User: What surface does the binder cover? The target is a DUF4130 domain-containing protein from a Flavobacteriaceae bacterium, and the binder is a 77-residue minibinder.

Target: MKNYFYDGTFNGLLTVLNRILHSKNAISFDVFNIQNKKQVNLFDDFEFIETDKEIAKQMWTLLRKNSSIGTNHIYKSFLANENEHYLLSLLVKIAANQELSKKEFIQIEKSADKIEREKNKILSYLRYNSQLRNTTTIYIKSKYKVEFLLTKNIRSLFHQHTDWQIINSYQNHCIQFSNSRFTSKKVISKNQEVPLQKQMNPFKLAG

Starting binder: GDDDDDEAAIDEAERLVDRAERLLEEAEENLSDEVVEQAERYLDQADVLQAMVYAGMDVDDLRELVDEFEEFVDENR

Here is the predicted structure of the unmutated complex.
């Protein structure tokens, strides 16, 4: 059993995918977001995979070529993050140009639907509470990484503000909008505002 | 940030989605309800791909989708 660690980003997951496809042990693996792991057993066979954007691009191109599933559903399923190992095992099948079963196809779509419903619920709440447009920090509590799907909608709703941020306290994560740019950062405290940085361009996931 | 290419990709993604919104508006004004439904699906996909660019992915898939959307609208004029 090979244990792969990655930085929790989608490009990181795609980089792991490439390693699995080129591994002799492609069918016996596990995958972990390094941010969620406190300690690794030193007797485990593990490897940390550094995100490589060019490898991730190659893998994404391959998935798009081979998949009958829309690429947006794959990304949404990743953001729903209910079972990283299962999702990655399905991506291995797609990358190997194997057909997914009807049940496997439906599972990706169900995961994508769950986060889409969560996104729409949050948007309805924000639209109903129009007074929240006078604030620059939006707090959400979602077990899904839904803040990645809210950026355009929030920018539209809050167009009068030049700076704002979304904090997902369940994910310890923040997306900031400042200087017409989005930045992604890890947040340790629910109430901690993440400093806005003009010179930091582009988005960086703070682990 | 040490990756200035992401700034350019974000700027392009915004222009691409603005174009996709205009394509939907054209479909809503001039084309059948069935074409509008598909145009709405294109825009939904574009929105997700824009979110992926904000998360550090490149813009290539979004560009291809918006080009495909434009061809779809052109074919249904």
């Amino acid at each position: 059993m090979k244990n792969y660690f990655y930085d929790g980003t989608f490009n990181g997951l795609l980089t792991v995918l490439n390693r699995i496809l080129h591994s002799k042990n492609a069918i016996s693996f596990d995958v972990f977001n390094i941010q969620n792991k406190k300690q690794v057993n030193l007797f485990d066979d593990f490897e940390f995979i550094e995100t490589d954007k060019e490898i991730a691009k190659q893998m994404w191109t391959l998935l798009r070529k081979n998949s009958s599933i829309g690429t947006n559903h794959i990304y949404k399923s990743f953001l729903a993050n209910e079972n990283e190992h299962y999702l990655l095992s399905l991506l291995v099948k797609i990358a190997a140009n194997q057909e997914l079963s009807k049940k496997e196809f439906i599972q990706i779509e169900k995961s994508a639907d769950k986060i889409e419903r969560e996104k729409n619920k949050i948007l309805s709440y924000l639209r109903y509470n129009s007074q929240l447009r006078n604030t620059t920090t939006i707090y959400i509590k979602s077990k899904y990484k839904v803040e990645f799907l809210l950026t355009k909608n929030i920018r539209s709703l809050f167009h009068q503000h030049t700076d704002w941020q979304i904090i997902n306290s369940y994910q310890n994560h923040c997306i900031q909008f400042s200087n017409s740019r989005f930045t992604s950062k890890k947040v340790i405290s629910k109430n901690q505002e993440v400093p806005l940085q003009k010179q930091m361009n582009p988005f960086k996931l703070a682990g | 940030g040490d990756d200035d290419d992401d700034e350019a990709a974000i700027d392009e993604a915004e222009r691409l989605v603005d174009r996709a919104e205009r394509l939907l508006e054209e479909a809503e004004e001039n084309l059948s309800d069935e074409v509008v439904e598909q145009a709405e699906r294109y825009l939904d996909q574009a929105d997700v791909l824009q979110a992926m660019v904000y998360a550090g992915m490149d813009v290539d898939d979004l560009r291809e989708l918006v080009d495909e959307f434009e061809e779809f609208v052109d074919e249904n004029r």

Advisor: It covers a mostly helical patch where the target's Phe10, Trp60, Tyr75, Phe148 and Phe182 lie among the positively charged Lys53, Lys57, Arg64, Lys152, Arg155 and Arg181. The binder's second helix and following loop meet most of the aromatics, while its first and third helices supply acidic partners. Every structure and binding effect here is computed, not measured.

User: What happens to affinity with glutamine in place of the binder's Ile10, isoleucine in place of Tyr54 and glutamine in place of Asp58?

Advisor: Predicted affinity rises, making this the working design. In the first helix, Gln10 trades contact with target Phe203 for packing and a backbone hydrogen bond at target Phe182. Ile54 keeps the target's Thr151 and Phe182, and Gln58 still touches its Lys57. The new hydrogen bond may help, but the three substitutions share the credit.

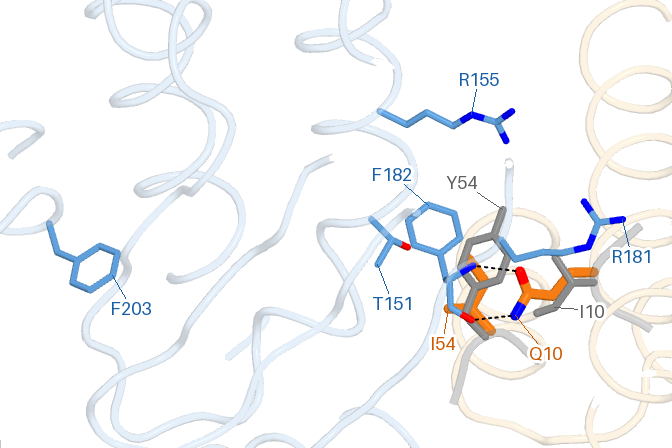
Ile54 and Gln10 near target Thr151, Phe182 and Phe203, with old side chains gray, new ones orange and target residues blue. The close-ups each come from a single predicted structure, whose polar contacts are dashed; only those that persist from model to model count as bonds in the text.

User: True or false: histidine in place of Asp6, threonine in place of Gln45 and tyrosine in place of Gln50 change binding very little.

Advisor: True, as modelled, and the working design stays. His6 loses the salt bridge to target Lys53 and Thr45 only grazes target Asn72, while Tyr50 gains packing on target Lys152. These changes may cancel.

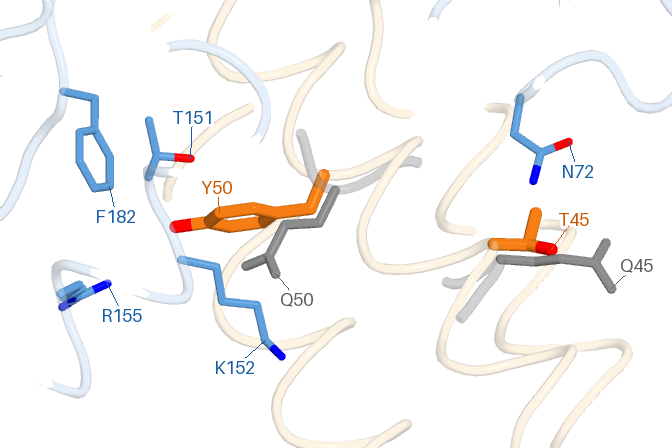
Tyr50 and Thr45 near target Lys152 and Asn72.

User: Evaluate phenylalanine in place of Met52 with glutamine in place of Glu64.

Advisor: Predicted affinity decreases. Phe52 adds the target's Phe10 to its contacts with Trp60 and Tyr75, but neutral Gln64 gives up the salt bridge to target Arg64. The lost charge or the rigid ring could be responsible.

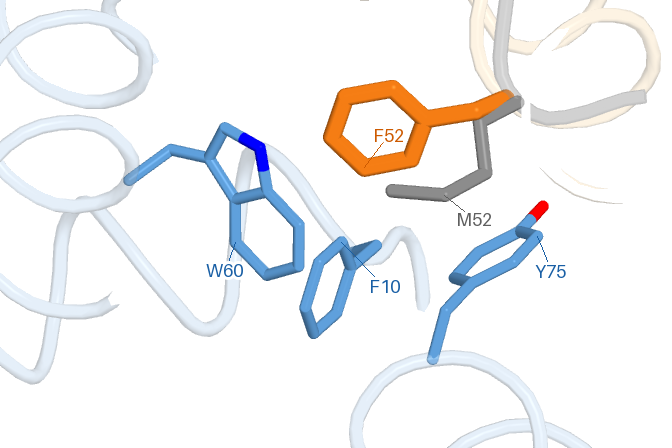
Phe52 among target Phe10, Trp60 and Tyr75.

User: So if I introduce lysine in place of Gln10 and asparagine in place of Asp60, does binding go down?

Advisor: Yes, it is predicted to drop. Lys10 keeps the hydrogen bond to target Phe182 but loses the packing, and position 60 skims target Lys57 either way. Both substitutions make the binder less negative, which may suit this positive surface poorly.

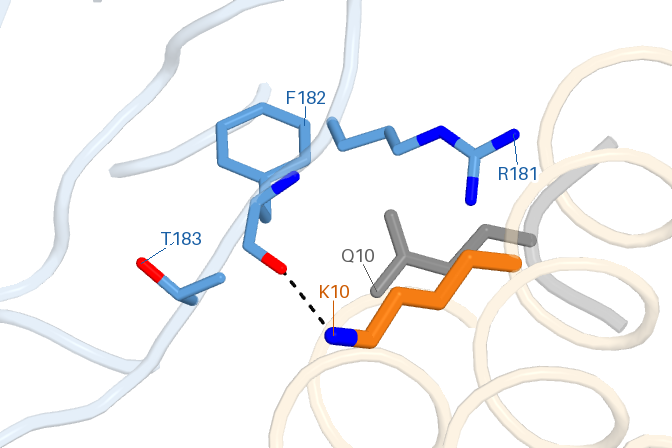
Lys10 beside target Arg181 and Phe182.

User: Good or bad for binding: aspartate in place of Glu7, phenylalanine in place of Met52 and glutamate in place of Met57?

Advisor: Very bad, by prediction. Asp7 gains a salt bridge to target Arg181, and Phe52 again reaches three aromatics. But in the loop, Glu57 abandons the target's Phe10, Leu14 and Trp60 for its Asn11, which loses its hydrogen bond to the binder's Gly56. Swapping a greasy side chain for a charge here is probably costly.

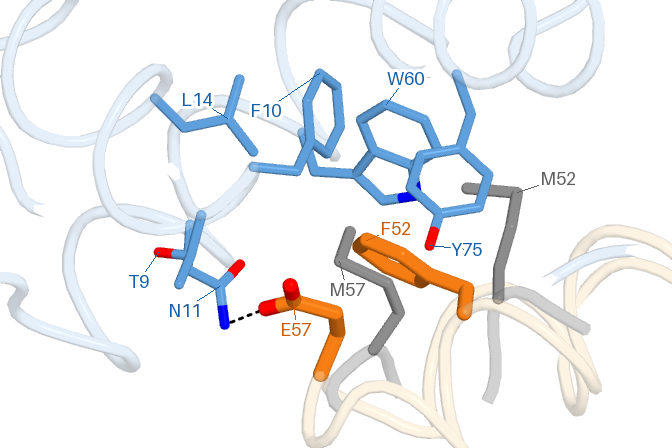
Glu57 and Phe52 near target Phe10, Asn11 and Trp60.

User: Does the variant with valine in place of Ala51 and aspartate in place of Gln58 bind less well than the working design?

Advisor: Yes, less well in the model. Val51 presses on the target's Tyr75, Phe148 and Leu149, which alanine only brushes, and Asp58 adds a salt bridge to target Lys57. These gains don't explain the decline, though position 51 may be short of room.

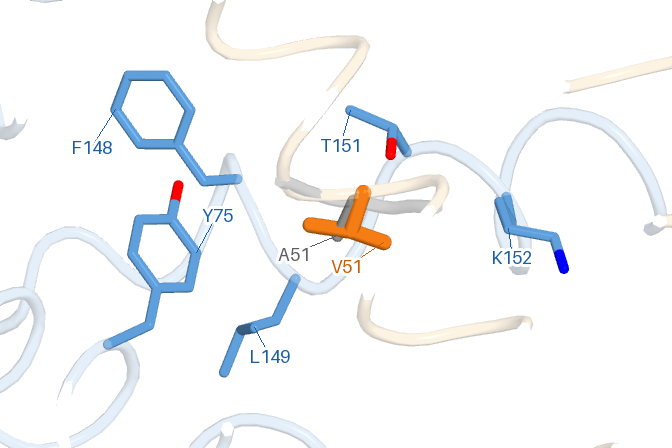
Val51 against target Tyr75, Phe148 and Leu149.

User: What do valine in place of Met52 and valine in place of Asp61 do to affinity?

Advisor: They raise predicted affinity greatly, and this becomes the working design. Val52 touches the target's Phe10 as well as Trp60 and Tyr75. In the third helix, Val61 exchanges a hydrogen bond and salt bridge for packing on the target's Trp60, Thr61 and Arg64. The binder's Val48 and Leu49 also gain aromatic contacts, suggesting that the pair lets a hydrophobic face settle closer.

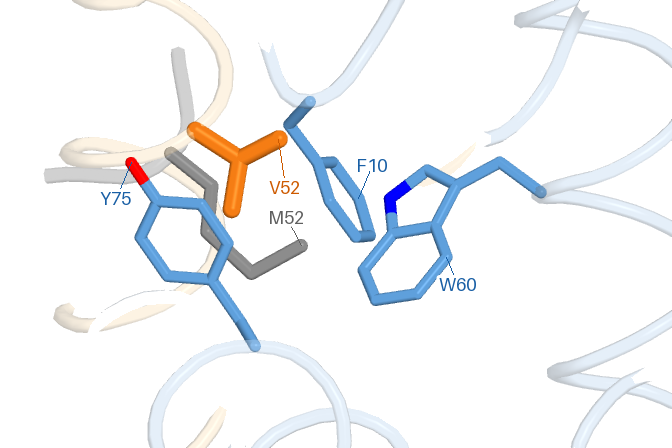
Val52 among target Phe10, Trp60 and Tyr75.

User: True or false: isoleucine in place of Val17, tyrosine in place of Ile54 and glutamate in place of Ala55 change binding very little.

Advisor: False; predicted binding deteriorates sharply. Ile17 and Tyr54 keep their predecessors' contacts. Glu55 adds hydrogen bonds to the target's Phe10 backbone, Asn11 and Tyr75, but brings a charge beside its Phe148. The binder's loop seems disturbed: Gly56 loses its hydrogen bond, and Met57 slips off target Phe10.

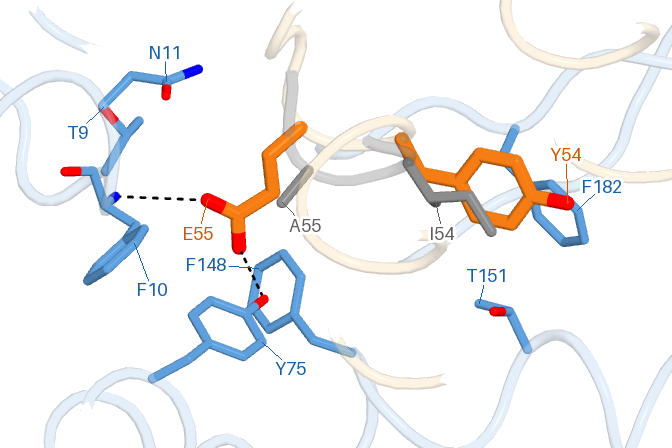
Glu55 and Tyr54 near target Asn11, Tyr75, Phe148 and Phe182.

User: Evaluate isoleucine in place of Gln10 with glutamate in place of Asp47.

Advisor: Computed affinity decreases steeply. Ile10 still packs on target Phe182, but its side chain cannot hydrogen-bond, and the longer Glu47 loses the salt bridge to target Lys152. Either loss could matter.

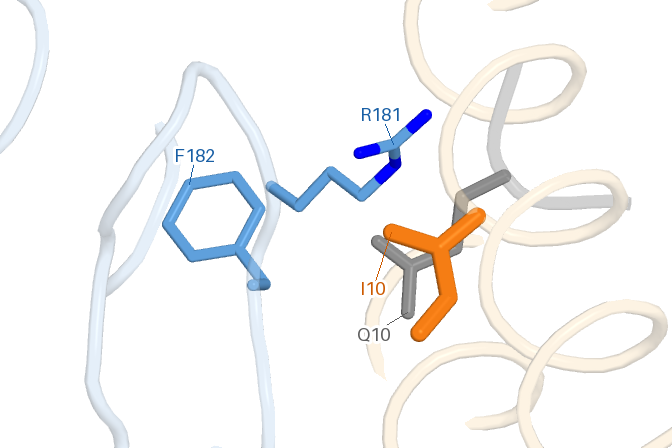
Ile10 beside target Arg181 and Phe182.

User: So if I introduce leucine in place of Gln45, tyrosine in place of Gln50 and tyrosine in place of Ile54, does binding go down?

Advisor: Yes, predicted binding drops a long way. Leu45 stays against target Asn72 but has no polar group to offer it. Tyr50 leans on target Lys152, and Tyr54 loses target Thr151. The binder's Val52 also leaves target Phe10, so the combination may shift the whole second helix.

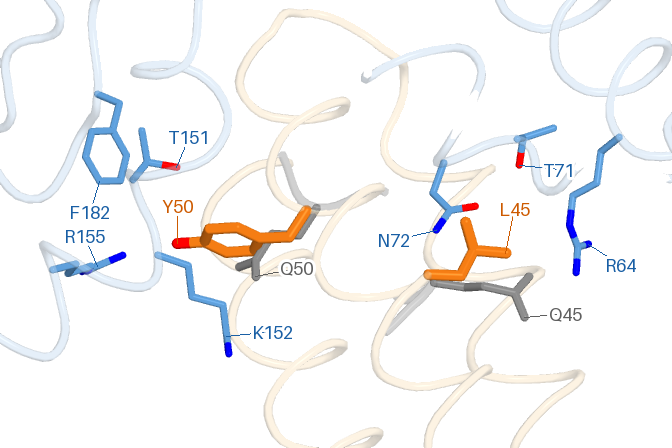
Leu45 and Tyr50 near target Asn72 and Lys152.

User: Good or bad for binding: tyrosine in place of Ile54 and glutamate in place of Ala55, keeping Val17?

Advisor: Bad, as predicted, though less so than with Ile17 included. Tyr54 retains the target's Thr151 and Phe182. Glu55 again bonds to the target's Asn11 and Tyr75 while the binder's Gly56 and Met57 lose the same contacts, which suggests that glutamate displaces the loop.

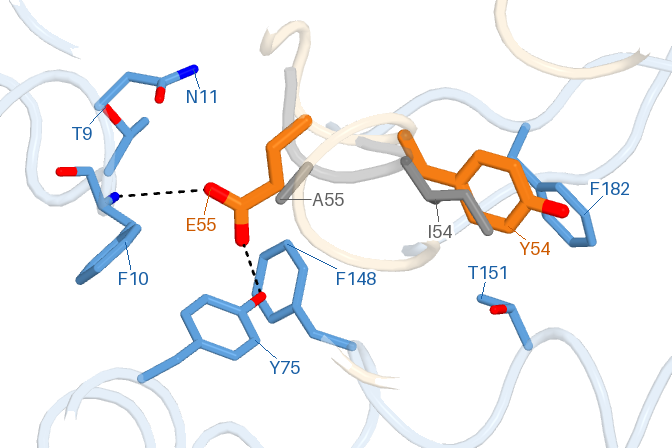
Glu55 and Tyr54 near target Asn11, Tyr75 and Thr151.

User: Does the variant with tyrosine in place of both Gln50 and Ile54 bind less well than the working design?

Advisor: Yes, far less well in the prediction. Both rings meet target Phe182, with Tyr54 moving from the target's Thr151 to its Ile175 and Thr183. The binder's Gln10 loses its hold on Phe182, and its Asp47 loses the salt bridge to target Lys152. Two bulky neighbors seem to crowd out those polar contacts.

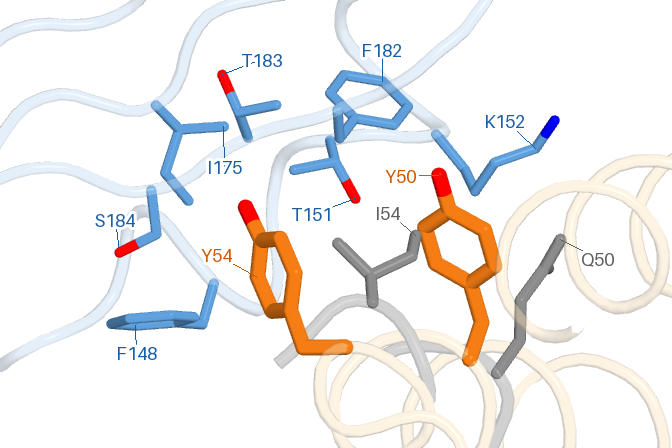
Tyr54 and Tyr50 around target Lys152, Ile175 and Phe182.

User: What do asparagine in place of Glu14 and tyrosine in place of Ile54 do to affinity?

Advisor: Nothing meaningful; predicted affinity holds steady, and the working design stands. Asn14 loses the salt bridge to target Arg155, but Tyr54 hydrogen-bonds to that arginine while still touching target Phe182, perhaps compensating.

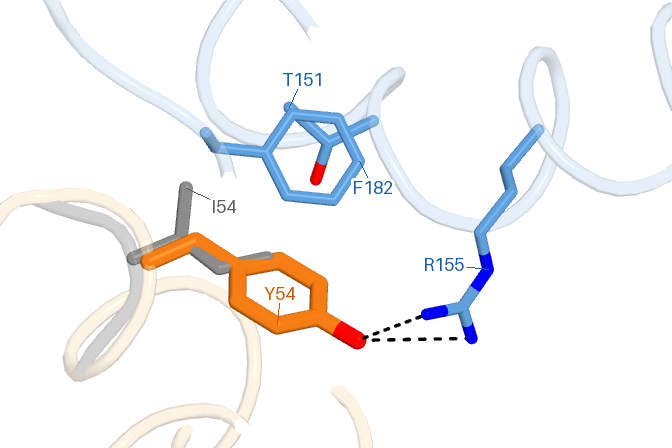
Tyr54 near target Thr151, Arg155 and Phe182.

User: True or false: asparagine in place of Glu14 with leucine in place of Gln45 changes binding very little.

Advisor: False; modelled binding deteriorates severely. The salt bridge to target Arg155 goes again, now with no tyrosine to stand in. Leu45 keeps touching target Asn72, so the cost may lie in the lost bridge, the nonpolar leucine or both.

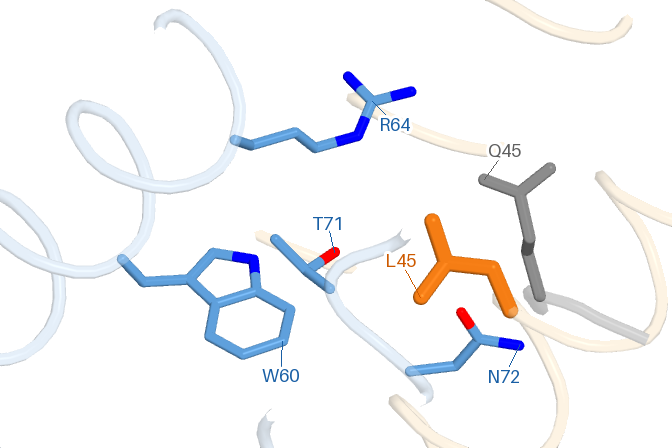
Leu45 near target Arg64 and Asn72.

User: Evaluate isoleucine in place of Gln10 with tyrosine in place of Gln50.

Advisor: Predicted affinity decreases markedly. Tyr50 packs on target Lys152, but Ile10 loses the hydrogen bond to target Phe182 and hardly reaches it. Both variants restoring Ile10 fare poorly, consistent with that bond mattering.

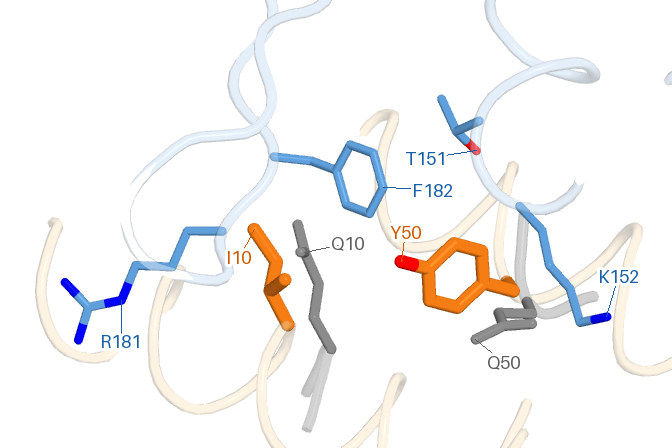
Ile10 and Tyr50 near target Phe182 and Lys152.

User: So if I introduce aspartate in place of Glu14 and glutamine in place of Ala51, does binding go down?

Advisor: Yes, the model predicts a large drop. Asp14 preserves the salt bridge to target Arg155. Gln51 hydrogen-bonds to the backbone of target Leu149, but the binder's Glu21 loses its salt bridge to target Lys152. As with valine, extra bulk at 51 may be the trouble.

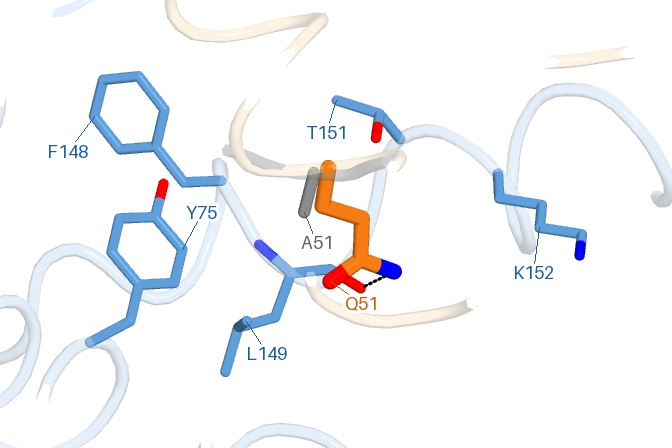
Gln51 near target Tyr75, Leu149 and Lys152.

User: Good or bad for binding: leucine in place of Asp6, leucine in place of Gln45 and tyrosine in place of Ile54?

Advisor: Very bad, according to the prediction. Leu6 forfeits the salt bridge to target Lys53, Leu45 touches the target's Arg64 as well as Asn72, and Tyr54 keeps isoleucine's partners. Every variant with Leu45 falls sharply, which casts suspicion on it, though it never appears alone.

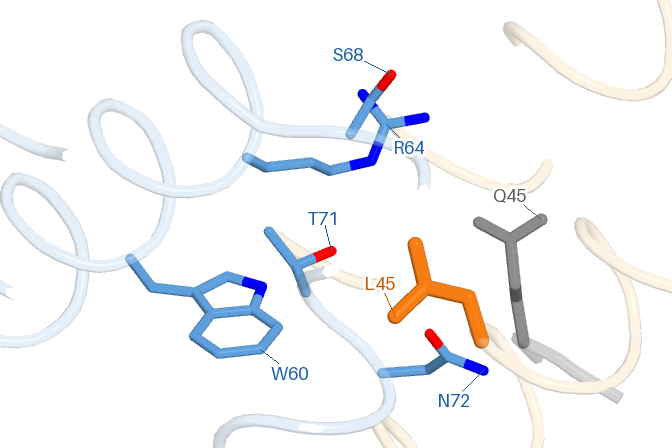
Leu45 near target Trp60, Arg64 and Asn72.

User: Which design is best overall?

Advisor: The working design, with Gln10, Val52, Ile54, Gln58 and Val61, is predicted to bind far better than the start.

Final binder: GDDDDDEAAQDEAERLVDRAERLLEEAEENLSDEVVEQAERYLDQADVLQAVVIAGMQVDVLRELVDEFEEFVDENR

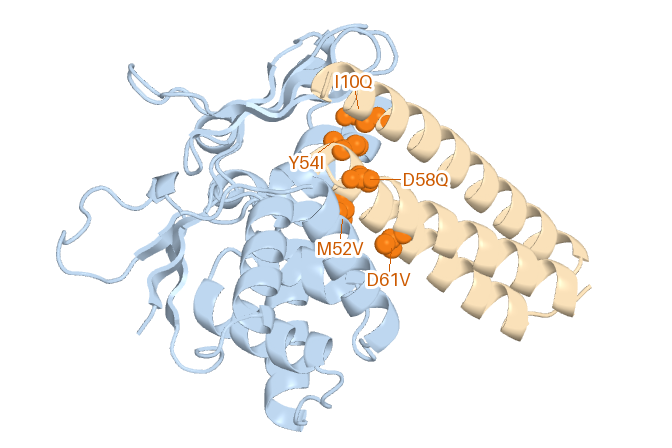
The final complex, with the target pale blue, the binder pale orange and side chains that differ from the start as orange spheres.

User: What does this target want from a binder?

Advisor: The predictions favor a compact hydrophobic center: the binder's Val48, Leu49, Val52, Met57 and Val61 over the target's Phe10, Trp60 and Tyr75. They favor alanine at binder positions 51 and 55, with Gly56 free to hydrogen-bond to target Asn11. By target Phe182, they favor Ile54 for packing and Gln10 for its backbone hydrogen bond. Around the rim, the best model pairs the binder's Asp6 with target Lys53, Glu14 with Arg155, Glu21 and Asp47 with Lys152, Asp60 with Lys57, and Glu68 with Arg64.

The predictions discourage glutamate at binder positions 55 and 57, larger residues at 51, phenylalanine at 52 and leucine at 45. Tyrosine at 50 or 54 is tolerated in some combinations, but the two fare poorly together. Since the substitutions come in groups, each single-position preference remains an inference.